Our target is a copper-zinc superoxide dismutase from Bacillales, an enzyme that converts superoxide into oxygen and hydrogen peroxide. The site is a patch of surface loops, where aromatic, leucine and proline side chains lie among exposed backbone groups. Against it we place a helical minibinder of 83 residues.

Here is the target: MRKNWMICGALVLTGAALSGCFDKSQQAVPASAPQHEQHQMTAAPAADKASSEAAGTMVDIVNGKGEKIGMASLKPQDGGVRVSVSAASLSPGEHGIHFHETGKCEAPDFKTAGSHLNPASKKHGFLTPEGPHAGDLPNLIVGADGTGKAEFTTKLVTLDKGKPNSLLKAGGTALVIHDKADDYITDPAGNSGDRIACGVIKG

And here is the starting binder: MKEFLAILKNLITAVSQLDDEAFKKRIKQLKEKIPALRKLSRKDKDYLYALLKNFQDYKGLNMTEEQKKILAELIKEYEEAKK

Predicted complex (target, then binder):
């Protein structure tokens, strides 16, 4: 009874499938299994320092399940910031992406990131005369394969810690990717929907 | 108004994607809409002008010097049509 079931279920039918599974284990998805230790290092001051020294400011982007789906790089450029984003496992189309005022990314809804970074008390959107927020960015475009890559240059923010619009200010900031496109007009977030990914920017 | 805003949204996309061909296409579309601006109220003309100036002043967009010049020429044409 238990012996026959165990032999039949465990070995005979699945032996060849195991080799196929191993050969096709292209879990080249950036969310690799050993990330648990890396997350702890990222939370520590040493991890924050190492991120700043090695490649400018590096930002790990996680989804609502806490899985790493991409990264961003922040570098000083022309009195502002060059923002490079690479993310996967997103629905195809346009996604709102913004800097938020608090360096906390608590899954699943990322409400701890707060509102858009907006020290000048402006309205949302590039197509609003009273805008944009310092944290506003153009939409991230995600291809049919679920990947999005973008480079933005913005002078609305800085990596200079002494400024109200600093991404490295006390308490940090967050880079948040939304479910839907930013319409560039509607306060407070361009009708961009739920927060589906978030990365902490430590200052 | 809605058509103008739609073209501006596509212009933002063209700049963010470093697509100079799309940028020039959207500028051409905006120029083609200039005659229709004369039919708008003063309030709507002022609103659209403010959007164009904000777009020009948003120095964080990755525009080339040529693109900045082309945009400035468009804004100058708009100023003449707005009068």
């Amino acid at each position: 009874m238990r012996k026959n079931w165990m032999i039949c279920g465990a070995l005979v039918l699945t032996g060849a499938a195991l080799s196929g599974c191993f050969d096709k284990s292209q879990q080249a998805v950036p969310a690799s299994a050993p990330q648990h230790e890396q997350h702890q290092m990222t939370a520590a001051p040493a991890a924050d320092k190492a991120s700043s020294e090695a490649a400018g400011t590096m930002v790990d982007i996680v989804n609502g399940k806490g899985e790493k789906i991409g990264m961003a790089s922040l570098k000083p450029q022309d009195g502002g910031v060059r923002v490079s984003v690479s993310a996967a496992s997103l629905s195809p189309g346009e996604h709102g992406i913004h800097f938020h005022e608090t360096g906390k990314c608590e899954a699943p809804d990322f409400k701890t990131a707060g509102s858009h970074l907006n020290p000048a008390s402006k309205k949302h959107g590039f197509l609003t005369p009273e805008g944009p927020h310092a944290g506003d960015l153009p939409n991230l475009i995600v291809g049919a394969d679920g990947t999005g890559k973008a480079e933005f240059t913005t002078k609305l923010v800085t990596l200079d810690k002494g400024k109200p619009n600093s991404l490295l200010k006390a308490g940090g900031t967050a880079l948040v990717i939304h479910d839907k496109a930013d319409d560039y007009i509607t306060d407070p977030a361009g009708n961009s929907g739920d927060r589906i990914a978030c990365g902490v920017i430590k200052g | 108004m809605k058509e103008f805003l739609a073209i501006l949204k596509n212009l933002i996309t063209a700049v963010s994607q470093l697509d100079d061909e799309a940028f020039k296409k959207r500028i051409k579309q905006l120029k083609e809409k200039i005659p229709a601006l004369r039919k708008l109220s003063r309030k709507d003309k002022d609103y659209l002008y403010a959007l164009l100036k904000n777009f020009q002043d948003y120095k964080g967009l990755n525009m080339t010097e040529e693109q900045k010049k082309i945009l400035a020429e468009l804004i100058k044409e708009y100023e003449e049509a707005k009068k």

Every structure and binding outcome we discuss is predicted by computation rather than measured.

At the outset, the binder's first helix lays L8, K9 and I12 against target L127 and its surroundings. Its third helix gathers Y47, A50, L51 and N54 around target P129. Each trial makes substitutions in the best binder so far, which we call the parent.

## Trial 1: Y58N

We begin in helix 3, where binder Y58 rests against target F126 and L156. The computed binding call for Y58N is a large gain. The asparagine keeps F126 and lets go of L156. Elsewhere, binder T13 gains a hydrogen bond to target E94, and binder K59 pairs its backbone with that of target K155. A smaller, polar side chain may let the helix settle more comfortably. This becomes the parent.

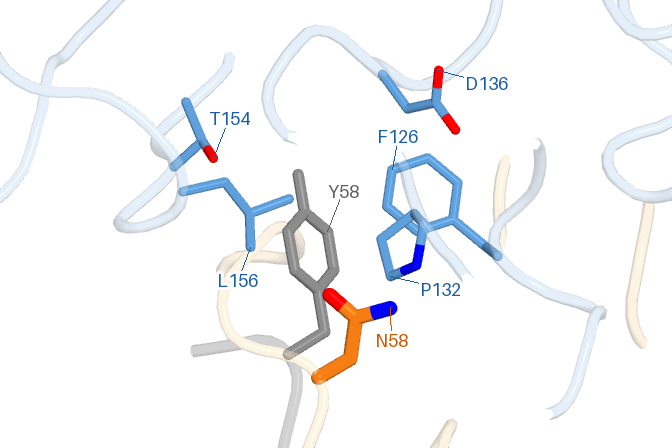
Y58N, with the old side chain in gray, the new in orange, and target residues including F126, P132 and L156 in blue. Each close-up shows one of several predicted models, with close polar atoms joined by dashes; a bond that most other predictions lack is treated as absent in the text.

## Trial 2: L18Y, E21K, K59F

Binder L18, in a loop, and E21, in helix 2, have no lasting contacts, while K59 holds target K155. Applied together, L18Y, E21K and K59F are predicted to benefit binding.

The pose shifts. F59 nestles against target F126, P138 and F152, Y18 hydrogen-bonds to target R82 and the E151 backbone, and K21 stays free. Binder S16 and Q17 reach target P138 and I141, while T13 releases target E94. A ring plausibly suits that hydrophobic cluster, although we cannot divide the credit. All three substitutions enter the parent.

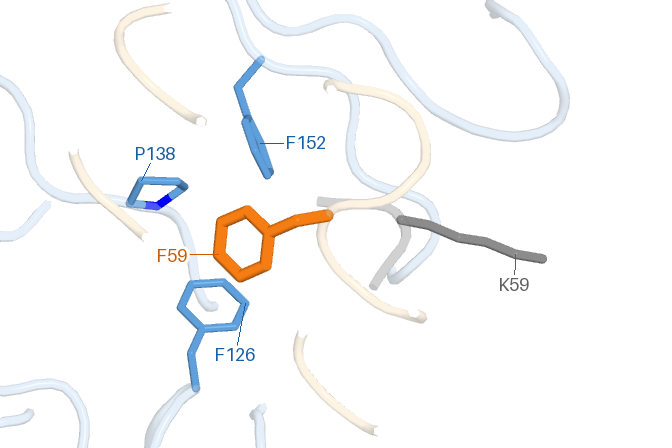
K59F beside target F126, P138 and F152, with the old binder overlaid on the new pose.

## Trial 3: S16Y, Y18D, N58I

Binder S16, in helix 1, touches target P138, Y18 engages R82 and E151, and N58 meets F126 and P132. Following S16Y, Y18D and N58I, the complex is predicted to be less stable. Y16 adds target A150 and F152, I58 adds L156, and D18 disengages. Crowding at 16 or 58, or an acid near target E151, might be responsible. We keep the parent.

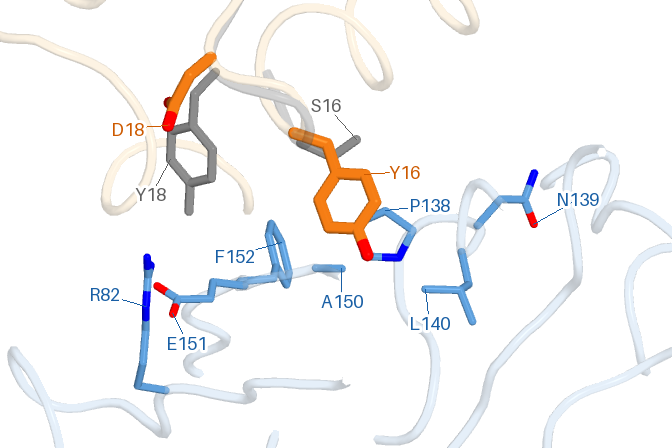
S16Y and Y18D with target R82, P138, A150, E151 and F152.

## Trial 4: Y47E, F55H, K76E

Binder Y47 leans on target P129 and hydrogen-bonds to the L127 backbone. F55 in helix 3 and K76 in helix 4 have no regular target partners. If we introduce Y47E, F55H and K76E, we expect roughly steady binding. E47 still touches P129 but loses the hydrogen bond, and the other two remain unengaged. That bond therefore looks dispensable here. None of these is carried forward.

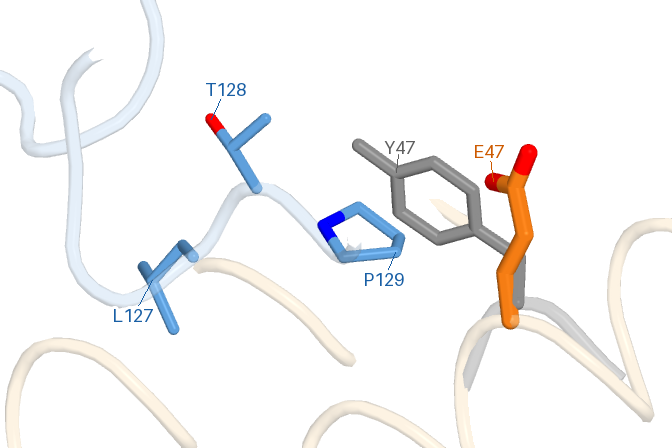
Y47E next to target L127, T128 and P129.

## Trial 5: Q17Y

At the end of helix 1, binder Q17 lies against target I141. Q17Y leaves us with about as good a binder, by prediction. The pose shifts, and the tyrosine touches target I141 and A150 while hydrogen-bonding to the backbones of N139 and I141. The added contacts do not explain the flat result, and the parent stands.

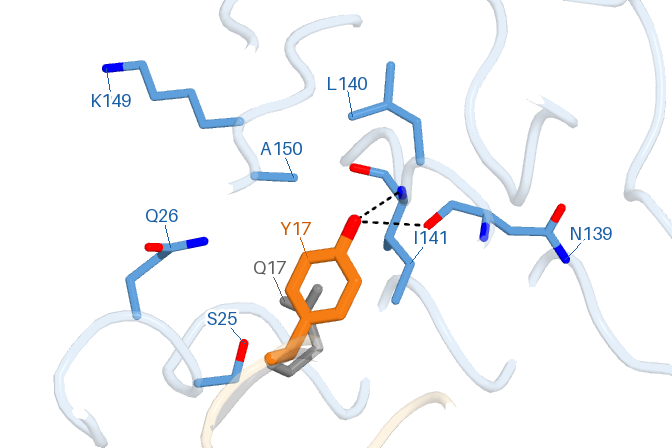
Q17Y near target N139, I141 and A150, with the old binder superimposed on the new pose.

## Trial 6: D19L, F59L, L61F

Binder F59 sits among target F126, P138 and F152. In the binder's loops, L61 touches target D78 and T153, and D19 has no settled contact. The predicted binding call for D19L, F59L and L61F is a loss.

In a shifted pose, L59 retains only F152, F61 moves to target K155, and L19 remains free. The salt bridge from binder D57 to K155 also goes. Leucine may cover the hydrophobic cluster less well than phenylalanine, though the other substitutions could contribute. We set this variant aside.

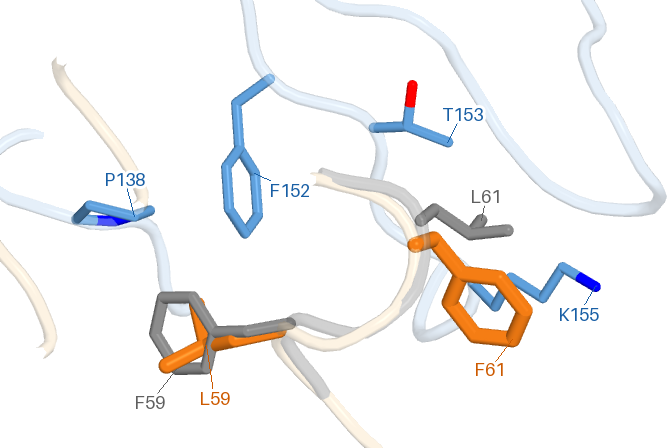
L61F and F59L with target P138, F152, T153 and K155, the old binder overlaid on the new pose.

## Trial 7: Q17R

We return to binder Q17 and its contact with target I141. Applied to this binder, Q17R is predicted to be neutral for binding. Arginine touches the same isoleucine and finds no salt bridge. Since glutamine, tyrosine and arginine fare alike, the position seems permissive. We retain Q17.

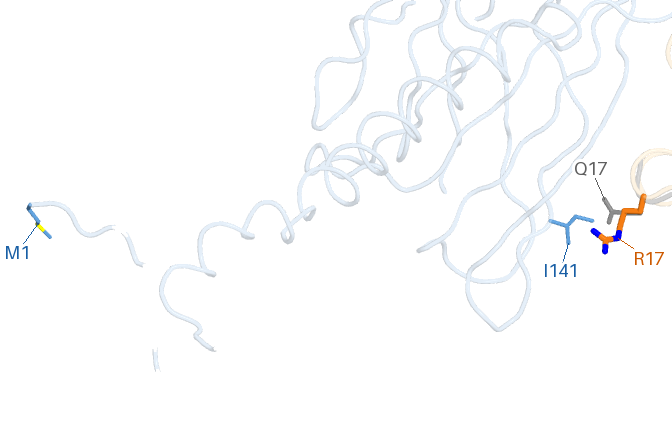
Q17R with target M1 and I141.

## Trial 8: Y18Q

Binder Y18 lies on target E151 and hydrogen-bonds to its backbone and to R82. Following Y18Q, the modelled complex is about equally stable. Glutamine only grazes those residues, so the tyrosine's interactions apparently add little, and their removal alone is unlikely to explain trial 3. The parent is unchanged.

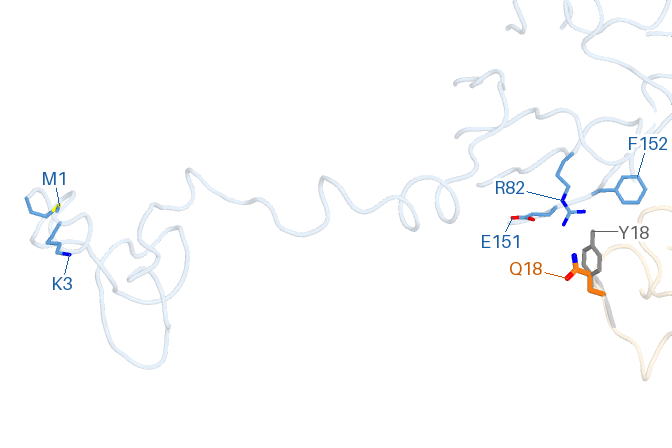
Y18Q near target R82, E151 and F152.

## Trial 9: L5Y, Y47L, N54Q

Binder L5, in helix 1, brushes target L127 and I185, while Y47 and N54 hydrogen-bond to the target backbone at L127 and P129, respectively. If we introduce L5Y, Y47L and N54Q, predicted binding holds about steady.

Y5 makes fuller contact with L127 and I185, and Q54 bonds instead to the backbones of target F126 and T128. However, L47 loses the tyrosine's hydrogen bond, and binder A50 and L51 come off P129. These changes may offset one another, or each may matter little. We stay with the parent.

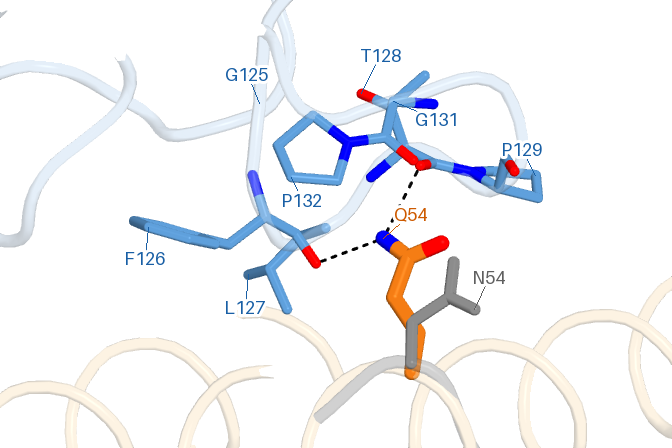
N54Q along the target loop containing F126, T128 and P129.

## Trial 10: D57E

In helix 3, binder D57 forms a salt bridge with target K155. D57E leaves the binder's expected strength about the same. The longer glutamate keeps the charge but scarcely meets the lysine. Surface salt bridges compete with water, which may be why this one seems expendable. D57 stays.

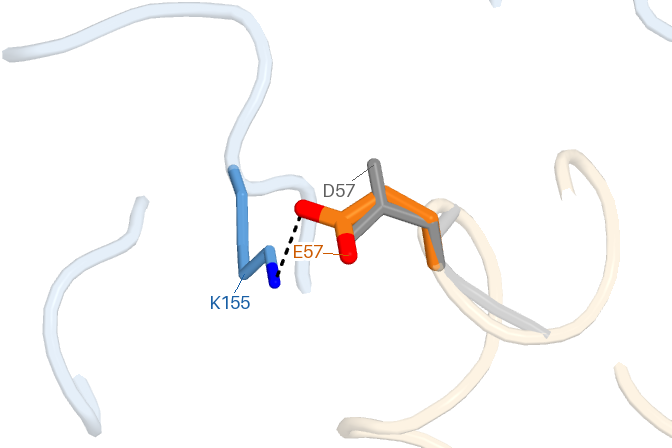
D57E opposite target K155.

## Trial 11: I12F, N58F, N62I

Binder I12 touches target L127 and Y184, and N58 touches F126 and P132. N62, in the loop after helix 3, rests on target F152 and T153 and hydrogen-bonds to the T153 backbone. The computed binding call for I12F, N58F and N62I is a large loss.

F12 adds target F126, and I62 keeps its neighbours but loses the hydrogen bond. F58 touches F126 and L156, just as the starting tyrosine did. Restoring a ring at 58 and removing the amide at 62 are both plausible causes, but neither is isolated. We keep the parent.

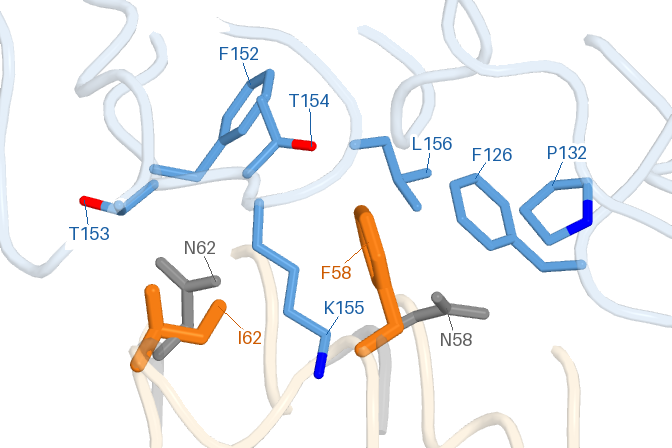
N58F and N62I with target F126, P132, F152, T153 and L156.

## Trial 12: N62P

Now binder N62, the partner of target F152 and T153, changes alone. Applied to this binder, N62P is predicted to be strongly detrimental to binding. Proline gives up those contacts and merely skims target E151. Binder N54, D57 and N58 also lose interactions with target P129, K155 and F126, respectively. Proline cannot donate a hydrogen bond and restricts the backbone, so it probably unsettles both the loop and the adjoining helix. N62 remains.

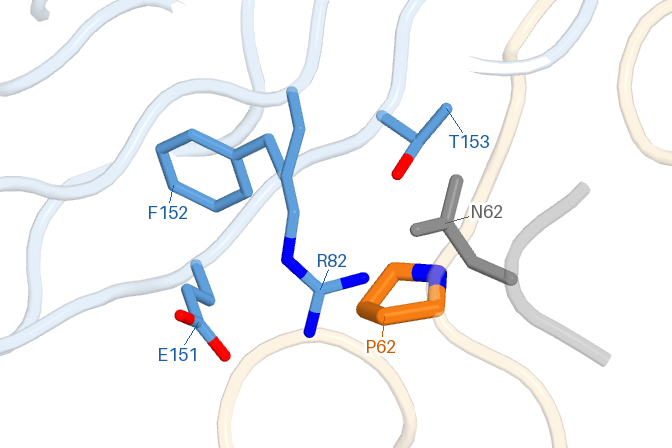
N62P near target E151, F152 and T153.

## Trial 13: Y18F

This substitution removes the hydroxyl from binder Y18, which engages target R82 and E151. Following Y18F, the complex is predicted to be about as stable as before. The ring still lies on E151, without the hydrogen bonds, again suggesting that they contribute little. The parent keeps its tyrosine.

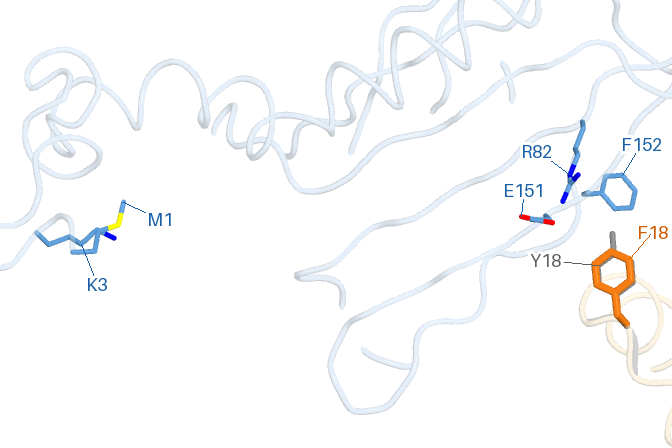
Y18F beside target R82, E151 and F152.

## Trial 14: A36E

Binder A36 sits in helix 2, away from the target. If we introduce A36E, we expect essentially unchanged binding. Glutamate makes no contact either, so its charge is presumably too distant to matter. We do not carry it forward.

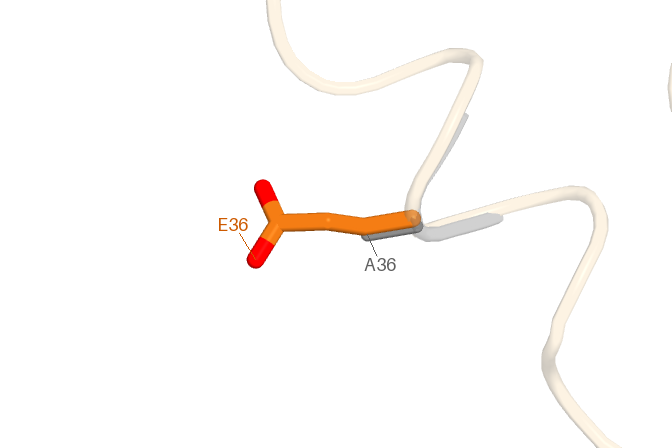
A36E, with no target residue near enough to draw.

## Trial 15: Y18I, F59W, N62Q

Binder Y18 meets target R82 and E151, F59 spans F126, P138 and F152, and N62 holds F152 and T153. Together, Y18I, F59W and N62Q leave a binder predicted to be weaker. I18 disengages, W59 keeps only F126, and Q62 touches T153 without the hydrogen bond. Given the tolerance we have seen at 18, oversized side chains at 59 or 62 seem the likelier cause. The parent stands.

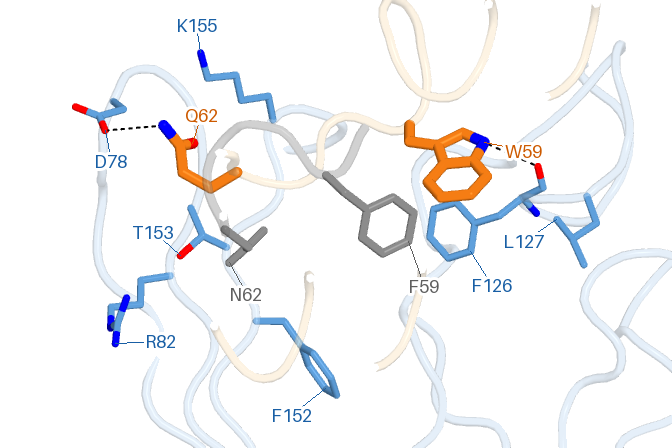
N62Q and F59W with target F126, F152 and T153.

## What this target wants

The best design overall comes from trial 2 and carries L18Y, E21K, Y58N and K59F. It is predicted to bind far better than the start, with a confidently modelled interface.

Here is its sequence: MKEFLAILKNLITAVSQYDDKAFKKRIKQLKEKIPALRKLSRKDKDYLYALLKNFQDNFGLNMTEEQKKILAELIKEYEEAKK

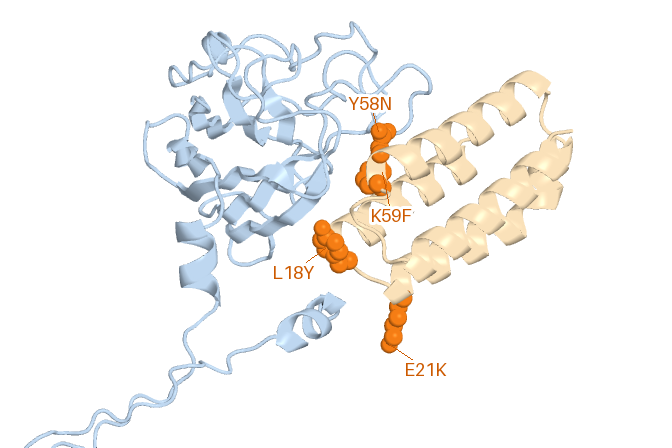
The whole final complex, with the target in pale blue, the binder in pale orange and side chains that differ from the start as orange spheres.

The predictions favor a close fit where the binder's third helix runs into the following loop. The clearest evidence is for small, polar asparagines at 58, beside target F126 and P132, and at 62, bonded to the target T153 backbone. Phenylalanine appears to suit 59, spanning target F126, P138 and F152 as neither leucine nor tryptophan does, although that position never changes alone.

Binder L8, I12 and L51 supply hydrophobic cover for target L127, but their individual importance is untested. Binder positions 17, 18, 47 and 57 tolerate some variety, even when hydrogen bonds or a salt bridge come and go.

The predictions argue against a bulky ring at 58 and proline at 62 and, more tentatively, against resizing F59 or putting isoleucine or glutamine at 62. What they favor is a phenyl ring on the target's hydrophobic cluster, with a short amide on either side.